Scientist: The target is a Nudix hydrolase domain-containing protein from Actinomycetes: MPDATERNLVRKVVGYVLRDDRLLVFTHDDVPLEEAGIQVPAGSIERGEEPRDAAAREVLEETGVETRVVKELGIEHYDISPSRPEIHERHFFQLEPADADLPERWAAGEFSPSGSGAGARWTCWWLPIEHGHVLSAGFGARLGQLDLGRG

The starting binder is a nanobody: QVQLVESGGGSVQAGGSLRLSCAASGNIFSFLAVGWFRQAPGKEREGVAALMPKLGKTYYADSVKGRFTVSLDNAKNTVYLQMNSLKPEDTALYYCAANRYYGRSYGGREDAYDYWGQGTQVTVSA

In silico complex, binder last:
Amino acid sequence: MPDATERNLVRKVVGYVLRDDRLLVFTHDDVPLEEAGIQVPAGSIERGEEPRDAAAREVLEETGVETRVVKELGIEHYDISPSRPEIHERHFFQLEPADADLPERWAAGEFSPSGSGAGARWTCWWLPIEHGHVLSAGFGARLGQLDLGRG
Amino acid sequence: QVQLVESGGGSVQAGGSLRLSCAASGNIFSFLAVGWFRQAPGKEREGVAALMPKLGKTYYADSVKGRFTVSLDNAKNTVYLQMNSLKPEDTALYYCAANRYYGRSYGGREDAYDYWGQGTQVTVSA
Repeated sequence: MPDATERNLVRKVVGYVLRDDRLLVFTHDDVPLEEAGIQVPAGSIERGEEPRDAAAREVLEETGVETRVVKELGIEHYDISPSRPEIHERHFFQLEPADADLPERWAAGEFSPSGSGAGARWTCWWLPIEHGHVLSAGFGARLGQLDLGRG
Repeated sequence: QVQLVESGGGSVQAGGSLRLSCAASGNIFSFLAVGWFRQAPGKEREGVAALMPKLGKTYYADSVKGRFTVSLDNAKNTVYLQMNSLKPEDTALYYCAANRYYGRSYGGREDAYDYWGQGTQVTVSA
């Protein structure tokens, strides 16, 4: 357990998957929007895993979209207290889909839920990048670094 | 054309083991997920276990955790379900199912899978 004056540093990735100036996002099917919000793929970097590999892995796991990393967008620290005694070291990446023929909207969810329930469900879709300000909790921190050209 | 063919079903006494195989007609790594489902008489089909071939991530239903193991044999292009400590309530028709990437990614949910095999019967006697 971390002591009361120091928070655990948790290494995370955040993936901005960009297609035609649109950002891959998801919204939870069973949670009110004002609670869960609009989210981008994100998750913990595993032991021995390179951050860029973690970004592509989290996108694939959470949305089913195979991607490649285009650009590293930098690191931001985000304090999630008082929810948890953690500071998230977030590694941001720009990614692009490996397959250009993707649907506008599709269902996804937890592959391996940790509880006894059915697991969380969400809907993936493409948010116009000019609306990226709707991302909360610091997840929009590196949108200004995106390369909006196709490369 | 995607084809999935299950094999390895049969009859066994409680406490026994069986290994089911799911052979795919294409590259197994072209699927986002490959899952095992089962349907007992008079019951709805339920997810048992699943695997993401590229990531090695697995899913297990609570009723089979610790007893069943899903795995991939890359060289044989085959997904296995090893079933140990079998119980009479495991009696069912077992199906292999798969979906493609960019599809639905929730492992134990039937509506995530687009391609299905014919099924193989497993019968566990008391």

Where do they meet?

Colleague: Numbering each chain sequentially, without an antibody scheme, the binder's CDR2 lies against the target's helix at R57, L60 and E61, and against loop residues E66 and F111 to P113. CDR3 reaches the target's L102 and P103. The complexes are all models, so structures and binding outcomes alike are computed, not measured.

Scientist: Are Y59F, S105G and G107H together favourable for binding?

Colleague: No, they are predicted to be unfavourable. Binder Y59 packs against target F111 and P113, while the CDR3 positions only graze the target. The variant has no reliable pose, so the contacts can't identify the cause.

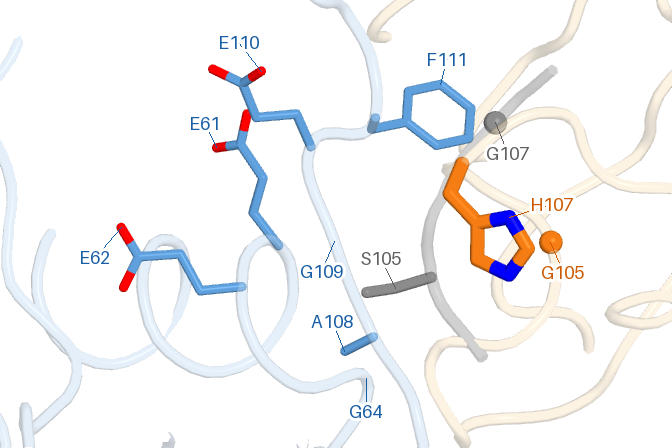
G107H and S105G on the parent's pose near target A108 to F111, with old side chains gray, new ones orange and target residues blue. Here and below, any dashes link polar atoms that lie close in one sampled model; the discussion ignores those that don't recur across predictions.

Scientist: How is binding affected by L51F, S105K and G107P?

Colleague: Very negatively, in the prediction. All three original residues merely brush the target, and the variant finds no dependable pose. Proline restricts the backbone where glycine is flexible, which may disturb CDR3.

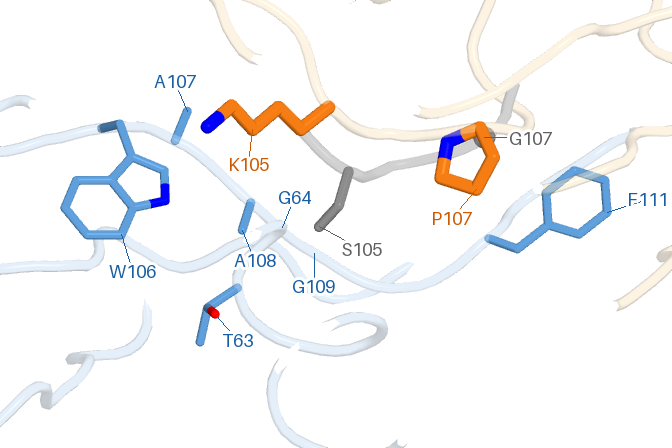
S105K and G107P near target W106 to G109 and F111.

Scientist: L55Y, Y59M, Y102W and R109M: keep or toss?

Colleague: Toss; predicted binding worsens sharply. Removing binder R109 should relieve repulsion from target R121, but the other replacements alter existing packing, including binder L55 against the helix. The resulting pose is uncertain.

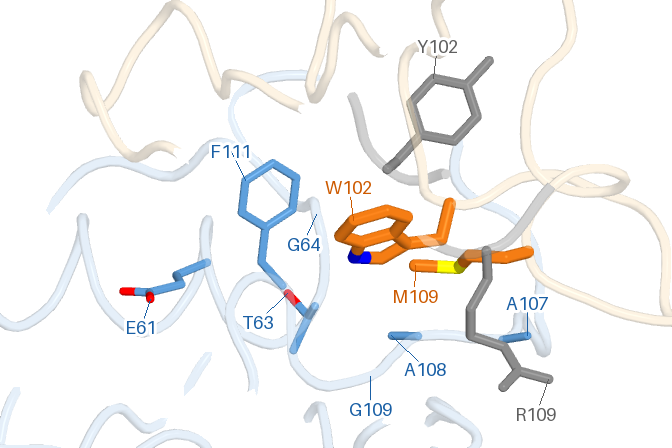
Y102W and R109M on the parent's pose, with target T63, G64 and A107 to G109.

Scientist: Could A50W, M52W, K54N and T58N give a tighter hold?

Colleague: No, a much looser one is expected, with no credible pose. Binder A50 and M52 already touch target F111, so tryptophans may crowd it. Asparagine also cannot reproduce K54's salt bridge to target E66.

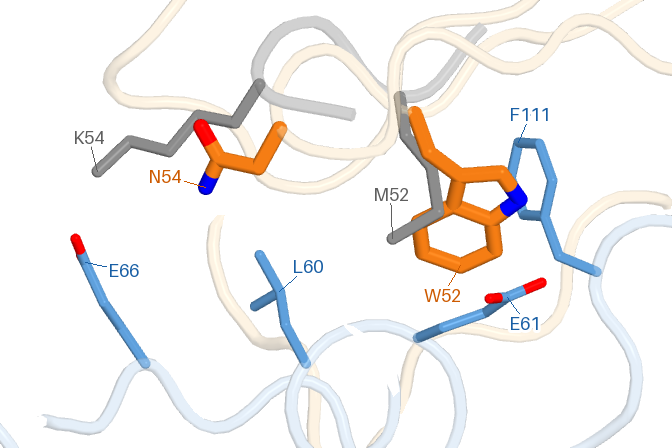
M52W and K54N on the parent's pose near target L60, E61, E66 and F111.

Scientist: Does the T58S, Y102T, Y106M and G107A variant hold on more tightly?

Colleague: Seemingly not; its modelled grip loosens. The pose shifts, and binder position 58 loses its hydrogen bond to target S112. Binder T102 trades target P103 for D99. Binder M106 packs on target F111, but A33 and M52 leave that ring, and new contacts elsewhere apparently don't compensate.

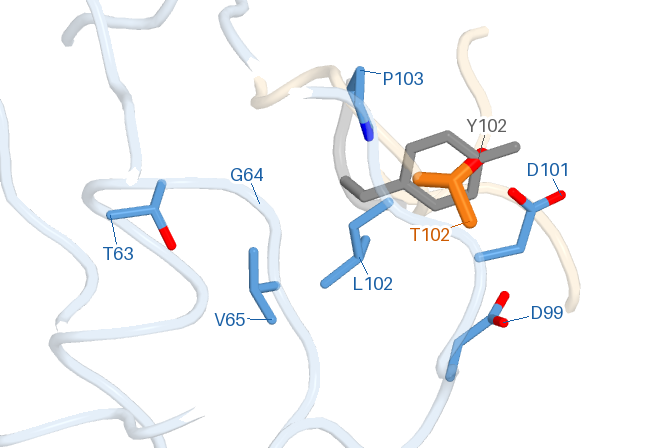
Y102T near target D99, L102 and P103.

Scientist: Would M52R, K54R and Y102L be a favourable change?

Colleague: Yes, favourable by prediction, and this becomes the parent sequence. Binder R52 keeps methionine's packing on target F111 and adds hydrogen bonds to the backbone of target L60 and E61. Arginine suits both jobs, having a long hydrocarbon stem and a tip rich in hydrogen bond donors. Binder R54 retains the salt bridge to target E66, and the compact binder L102 packs against target G64, P103 and W106.

The pose shifts, gaining a backbone hydrogen bond from binder G103 to target A107 and losing T58's bond to target S112. No single replacement can take the credit.

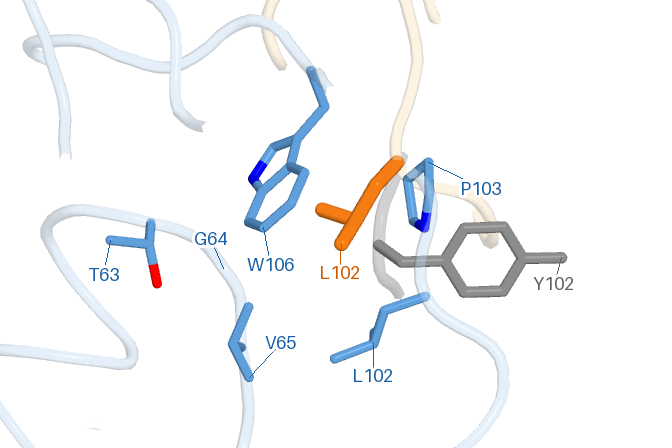
Y102L near target G64, P103 and W106, with the old binder laid onto the new pose.

Scientist: What do R52K, S105A, Y106S and Y113F do to binding?

Colleague: They are predicted to harm it badly, leaving the pose unresolved. Lysine keeps R52's charge but lacks its broad hydrogen-bonding tip. Serine removes the ring of binder Y106, which in this parent lies along target A107 to E110.

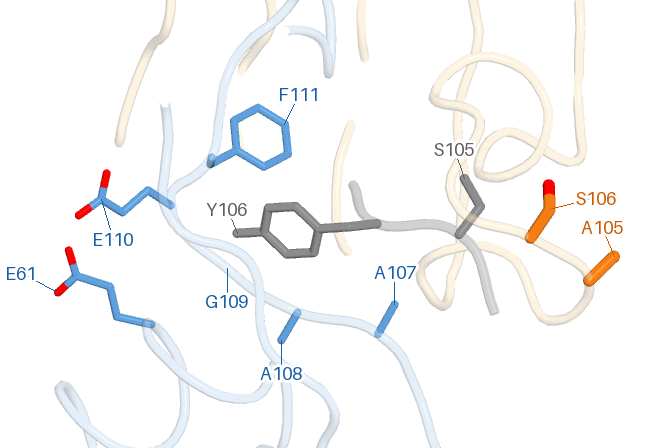
Y106S and S105A on the parent's pose near target A107 to F111.

Scientist: Keep or toss R52Y, R54G, R104V and G108F?

Colleague: Toss; computed binding is far weaker, with no trustworthy pose. The variant gives up the arginines that engage the target's helix backbone and E66. That seems a likelier cause than the lightly touching CDR3 positions.

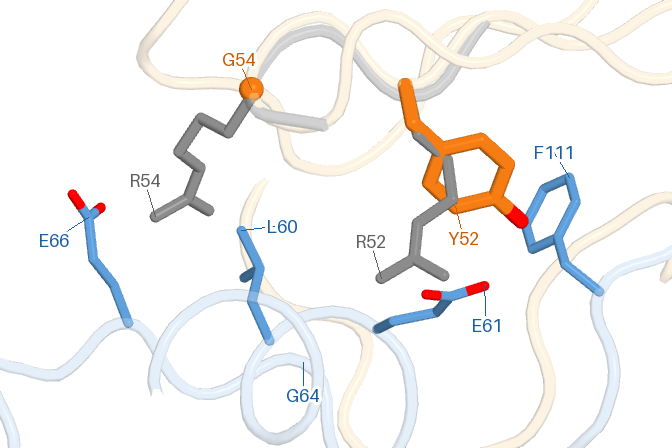
R52Y and R54G on the parent's pose near target L60, E61, E66 and F111.

Scientist: Could Y59E, Y106M and R109P tighten the hold?

Colleague: No, the predicted hold is much looser and the placement uncertain. Glutamate puts a charge where binder Y59 meets the nonpolar target F111 and P113. Methionine also replaces Y106, which hydrogen-bonds to the backbone of target G109.

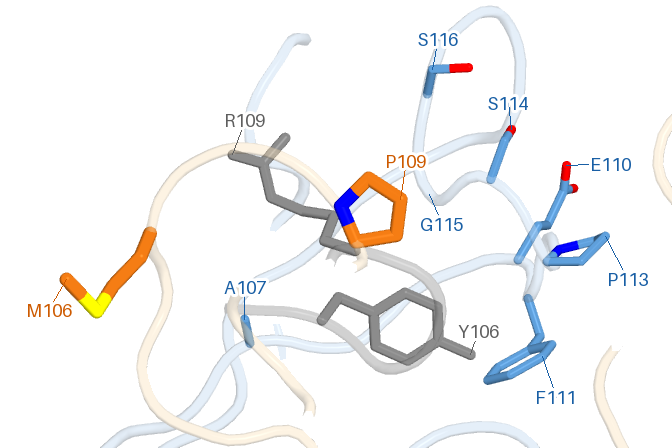
Y106M and R109P on the parent's pose near target A107, E110, F111 and P113 to S116.

Scientist: Does the variant with L55R, K57R, Y59V and G107L grip better?

Colleague: Seemingly not; its modelled grip loosens greatly, without a convincing pose. Arginine could preserve binder K57's salt bridge to target E61. However, L55R puts charge against target L60, and valine may be too short to replace Y59's packing.

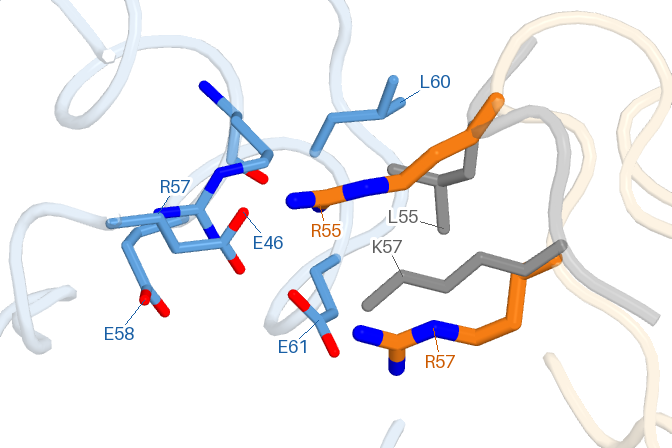
L55R and K57R on the parent's pose near target R57, E58, L60 and E61.

Scientist: Is the combination A50F, Y59S and Y106G favourable?

Colleague: No, the prediction is strongly unfavourable, and no pose is reliable. Both tyrosines lose their packing rings, while phenylalanine may not fit where the small binder A50 meets target F111.

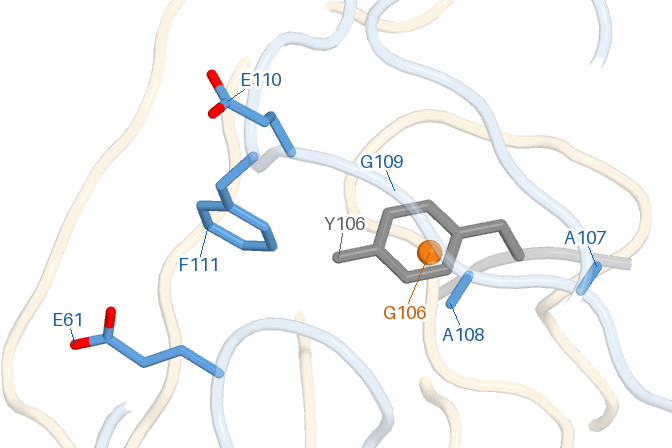
Y106G near target A107 to F111.

Scientist: How does binding respond to L55Y, G103K, R104N and R109L?

Colleague: Very negatively, by computation, with no settled pose. Tyrosine may be too bulky for binder L55's place against target L60 and E61. G103K adds a side chain where the binder's backbone bonds to target A107.

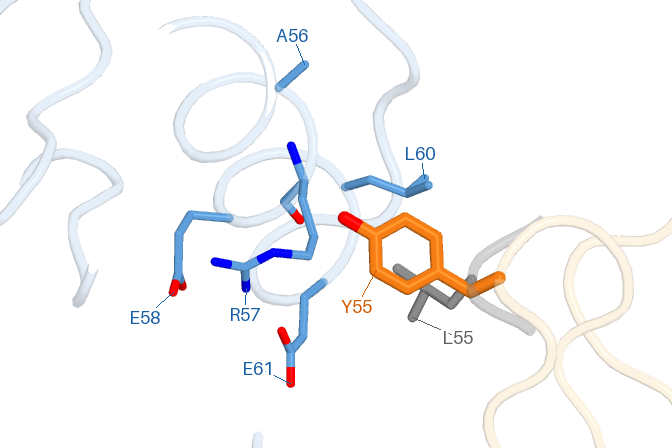
L55Y on the parent's pose near target R57, L60 and E61.

Scientist: R52S, L55Q, R109F and Y113R: worth keeping?

Colleague: Toss them; predicted binding drops steeply and the pose is doubtful. Serine is probably too short to span target F111 and the helix as R52 does, and glutamine makes binder L55's contact with target L60 more polar.

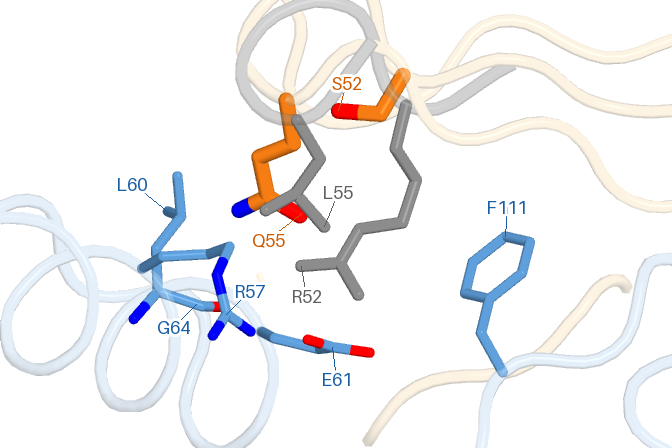
L55Q and R52S on the parent's pose near target L60, E61 and F111.

Scientist: Might R54K, S105G, Y106L and R109Q give a tighter hold?

Colleague: Yes, a much tighter one is predicted, making this the parent sequence. Binder L106 packs on target T63 and A108, and its backbone hydrogen-bonds with the target's strand at A107 and G109, although binder G103's bond to A107 is lost. Leucine may let the main chain settle against that strand better than tyrosine does.

Binder K54 keeps the salt bridge to target E66 and adds packing on L60. Binder G105 and Q109 make only glancing contact, the latter placing a neutral side chain near target R121. These replacements arrive together, so their shares are unknown.

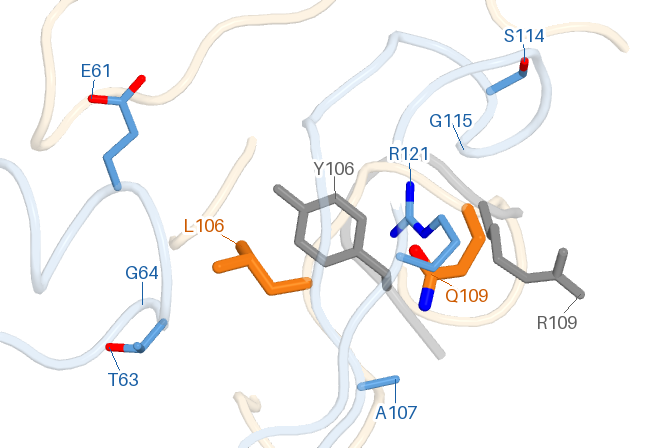
Y106L and R109Q near target T63, A107, S114, G115 and R121.

Scientist: Does the G105H, L106F and Y113F variant hold more tightly?

Colleague: Seemingly not; its computed grip weakens. Binder F106 packs on target A108 and F111, but lacks leucine's contact with T63 and its backbone bonds to the strand, which plausibly explains the decline. Binder H105 still just grazes target A107, and F113 has no lasting contact.

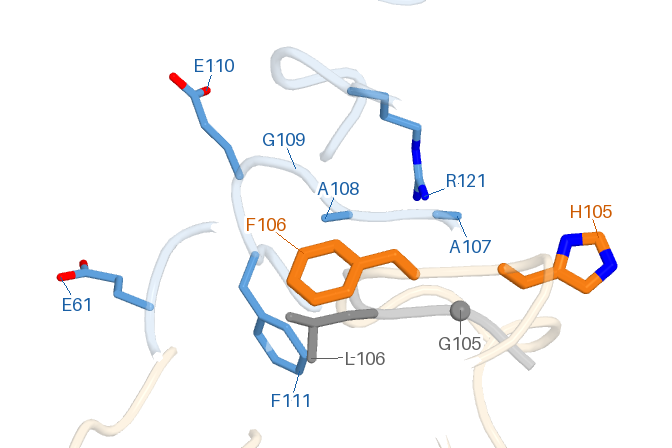
L106F and G105H near target A107 to F111.

Scientist: Do L55A, Y59F, L102Y and G105N favour binding?

Colleague: No, they are expected to be very unfavourable, and the pose is unreliable. Alanine trims binder L55's packing surface against the helix, while tyrosine may fit less well than binder L102 among target G64, P103 and W106.

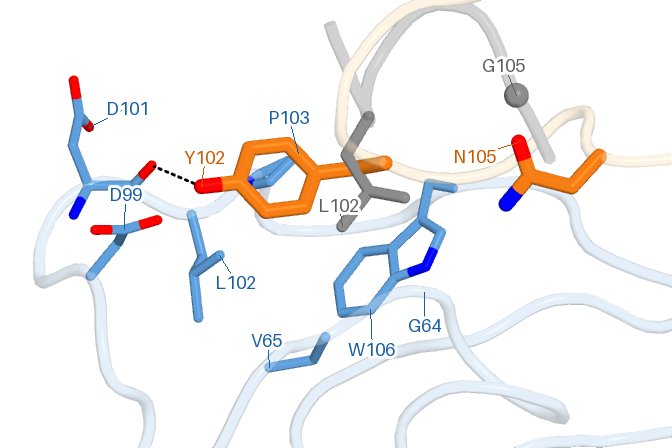
L102Y and G105N near target G64, L102, P103 and W106.

Scientist: How is binding affected by A50Y, R52Y and L106Y?

Colleague: Very negatively, in the models, with no clear pose. Added rings may crowd target F111 and the neighbouring strand, and tyrosine is unlikely to reproduce binder R52's bonds to the helix.

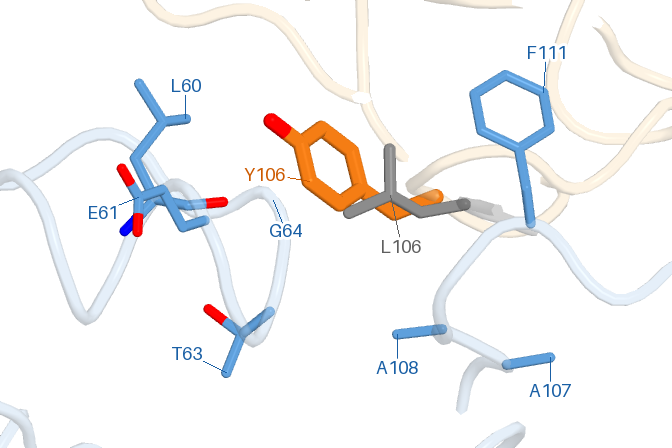
L106Y near target T63, A107, A108 and F111.

Scientist: Keep or toss R52K, K54P, L106I and G108H?

Colleague: Toss; predicted binding worsens greatly, with no firm pose. Proline removes the charge that binder K54 pairs with target E66. R52K and L106I look conservative, but they alter a hydrogen-bonding tip and the branching beside a bonded backbone, so either could contribute.

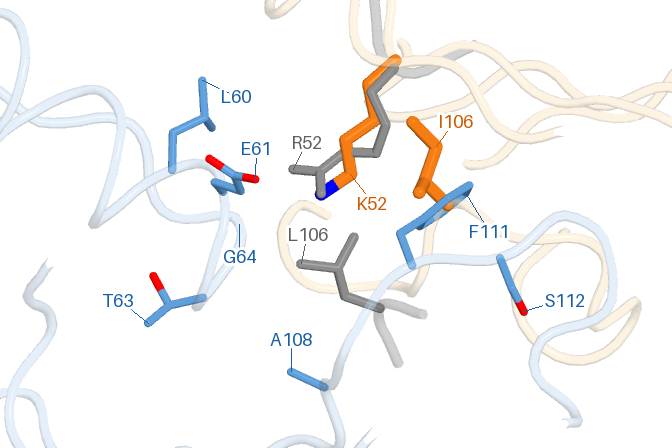
L106I and R52K on the parent's pose near target L60, E61, T63, A108 and F111.

Scientist: Which design comes out best overall?

Colleague: The one carrying M52R, Y102L, S105G, Y106L and R109Q, with position 54 back at lysine. It has a confidently modelled interface and is predicted to bind far better than the start: QVQLVESGGGSVQAGGSLRLSCAASGNIFSFLAVGWFRQAPGKEREGVAALRPKLGKTYYADSVKGRFTVSLDNAKNTVYLQMNSLKPEDTALYYCAANRYLGRGLGGQEDAYDYWGQGTQVTVSA

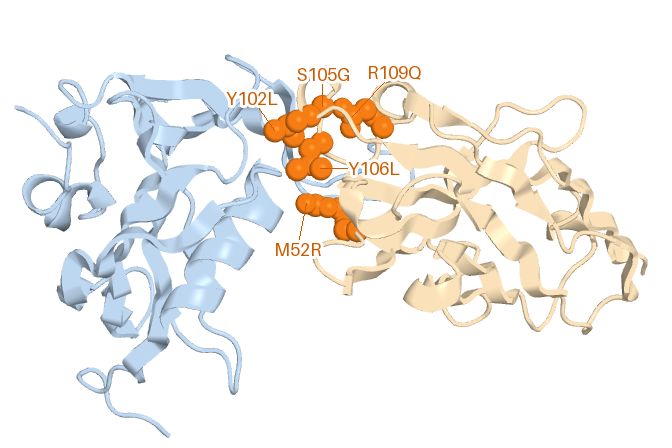
The final complex, with the target pale blue, the binder pale orange and side chains that differ from the start as orange spheres.

Scientist: So what does this target want from a binder?

Colleague: The predictions favour surrounding target F111 with small binder residues A33 and A50, aromatic Y59 and the long R52, which also bonds to the helix backbone. They favour positive charges at binder 54 and 57 for target E66 and E61, and leucine at 55 against L60. In CDR3, they favour leucine at 102 against target P103 and W106, leucine at 106 with its backbone paired to the target's strand, and glycine at 107, whose backbone bonds to target S112 in the final model.

They argue against bulky rings at binder 50, 52 and 55, losing the charge at 54, and replacing R52, Y59 or G107. Every variant changes several positions, so these are inferred preferences, and none is established in isolation.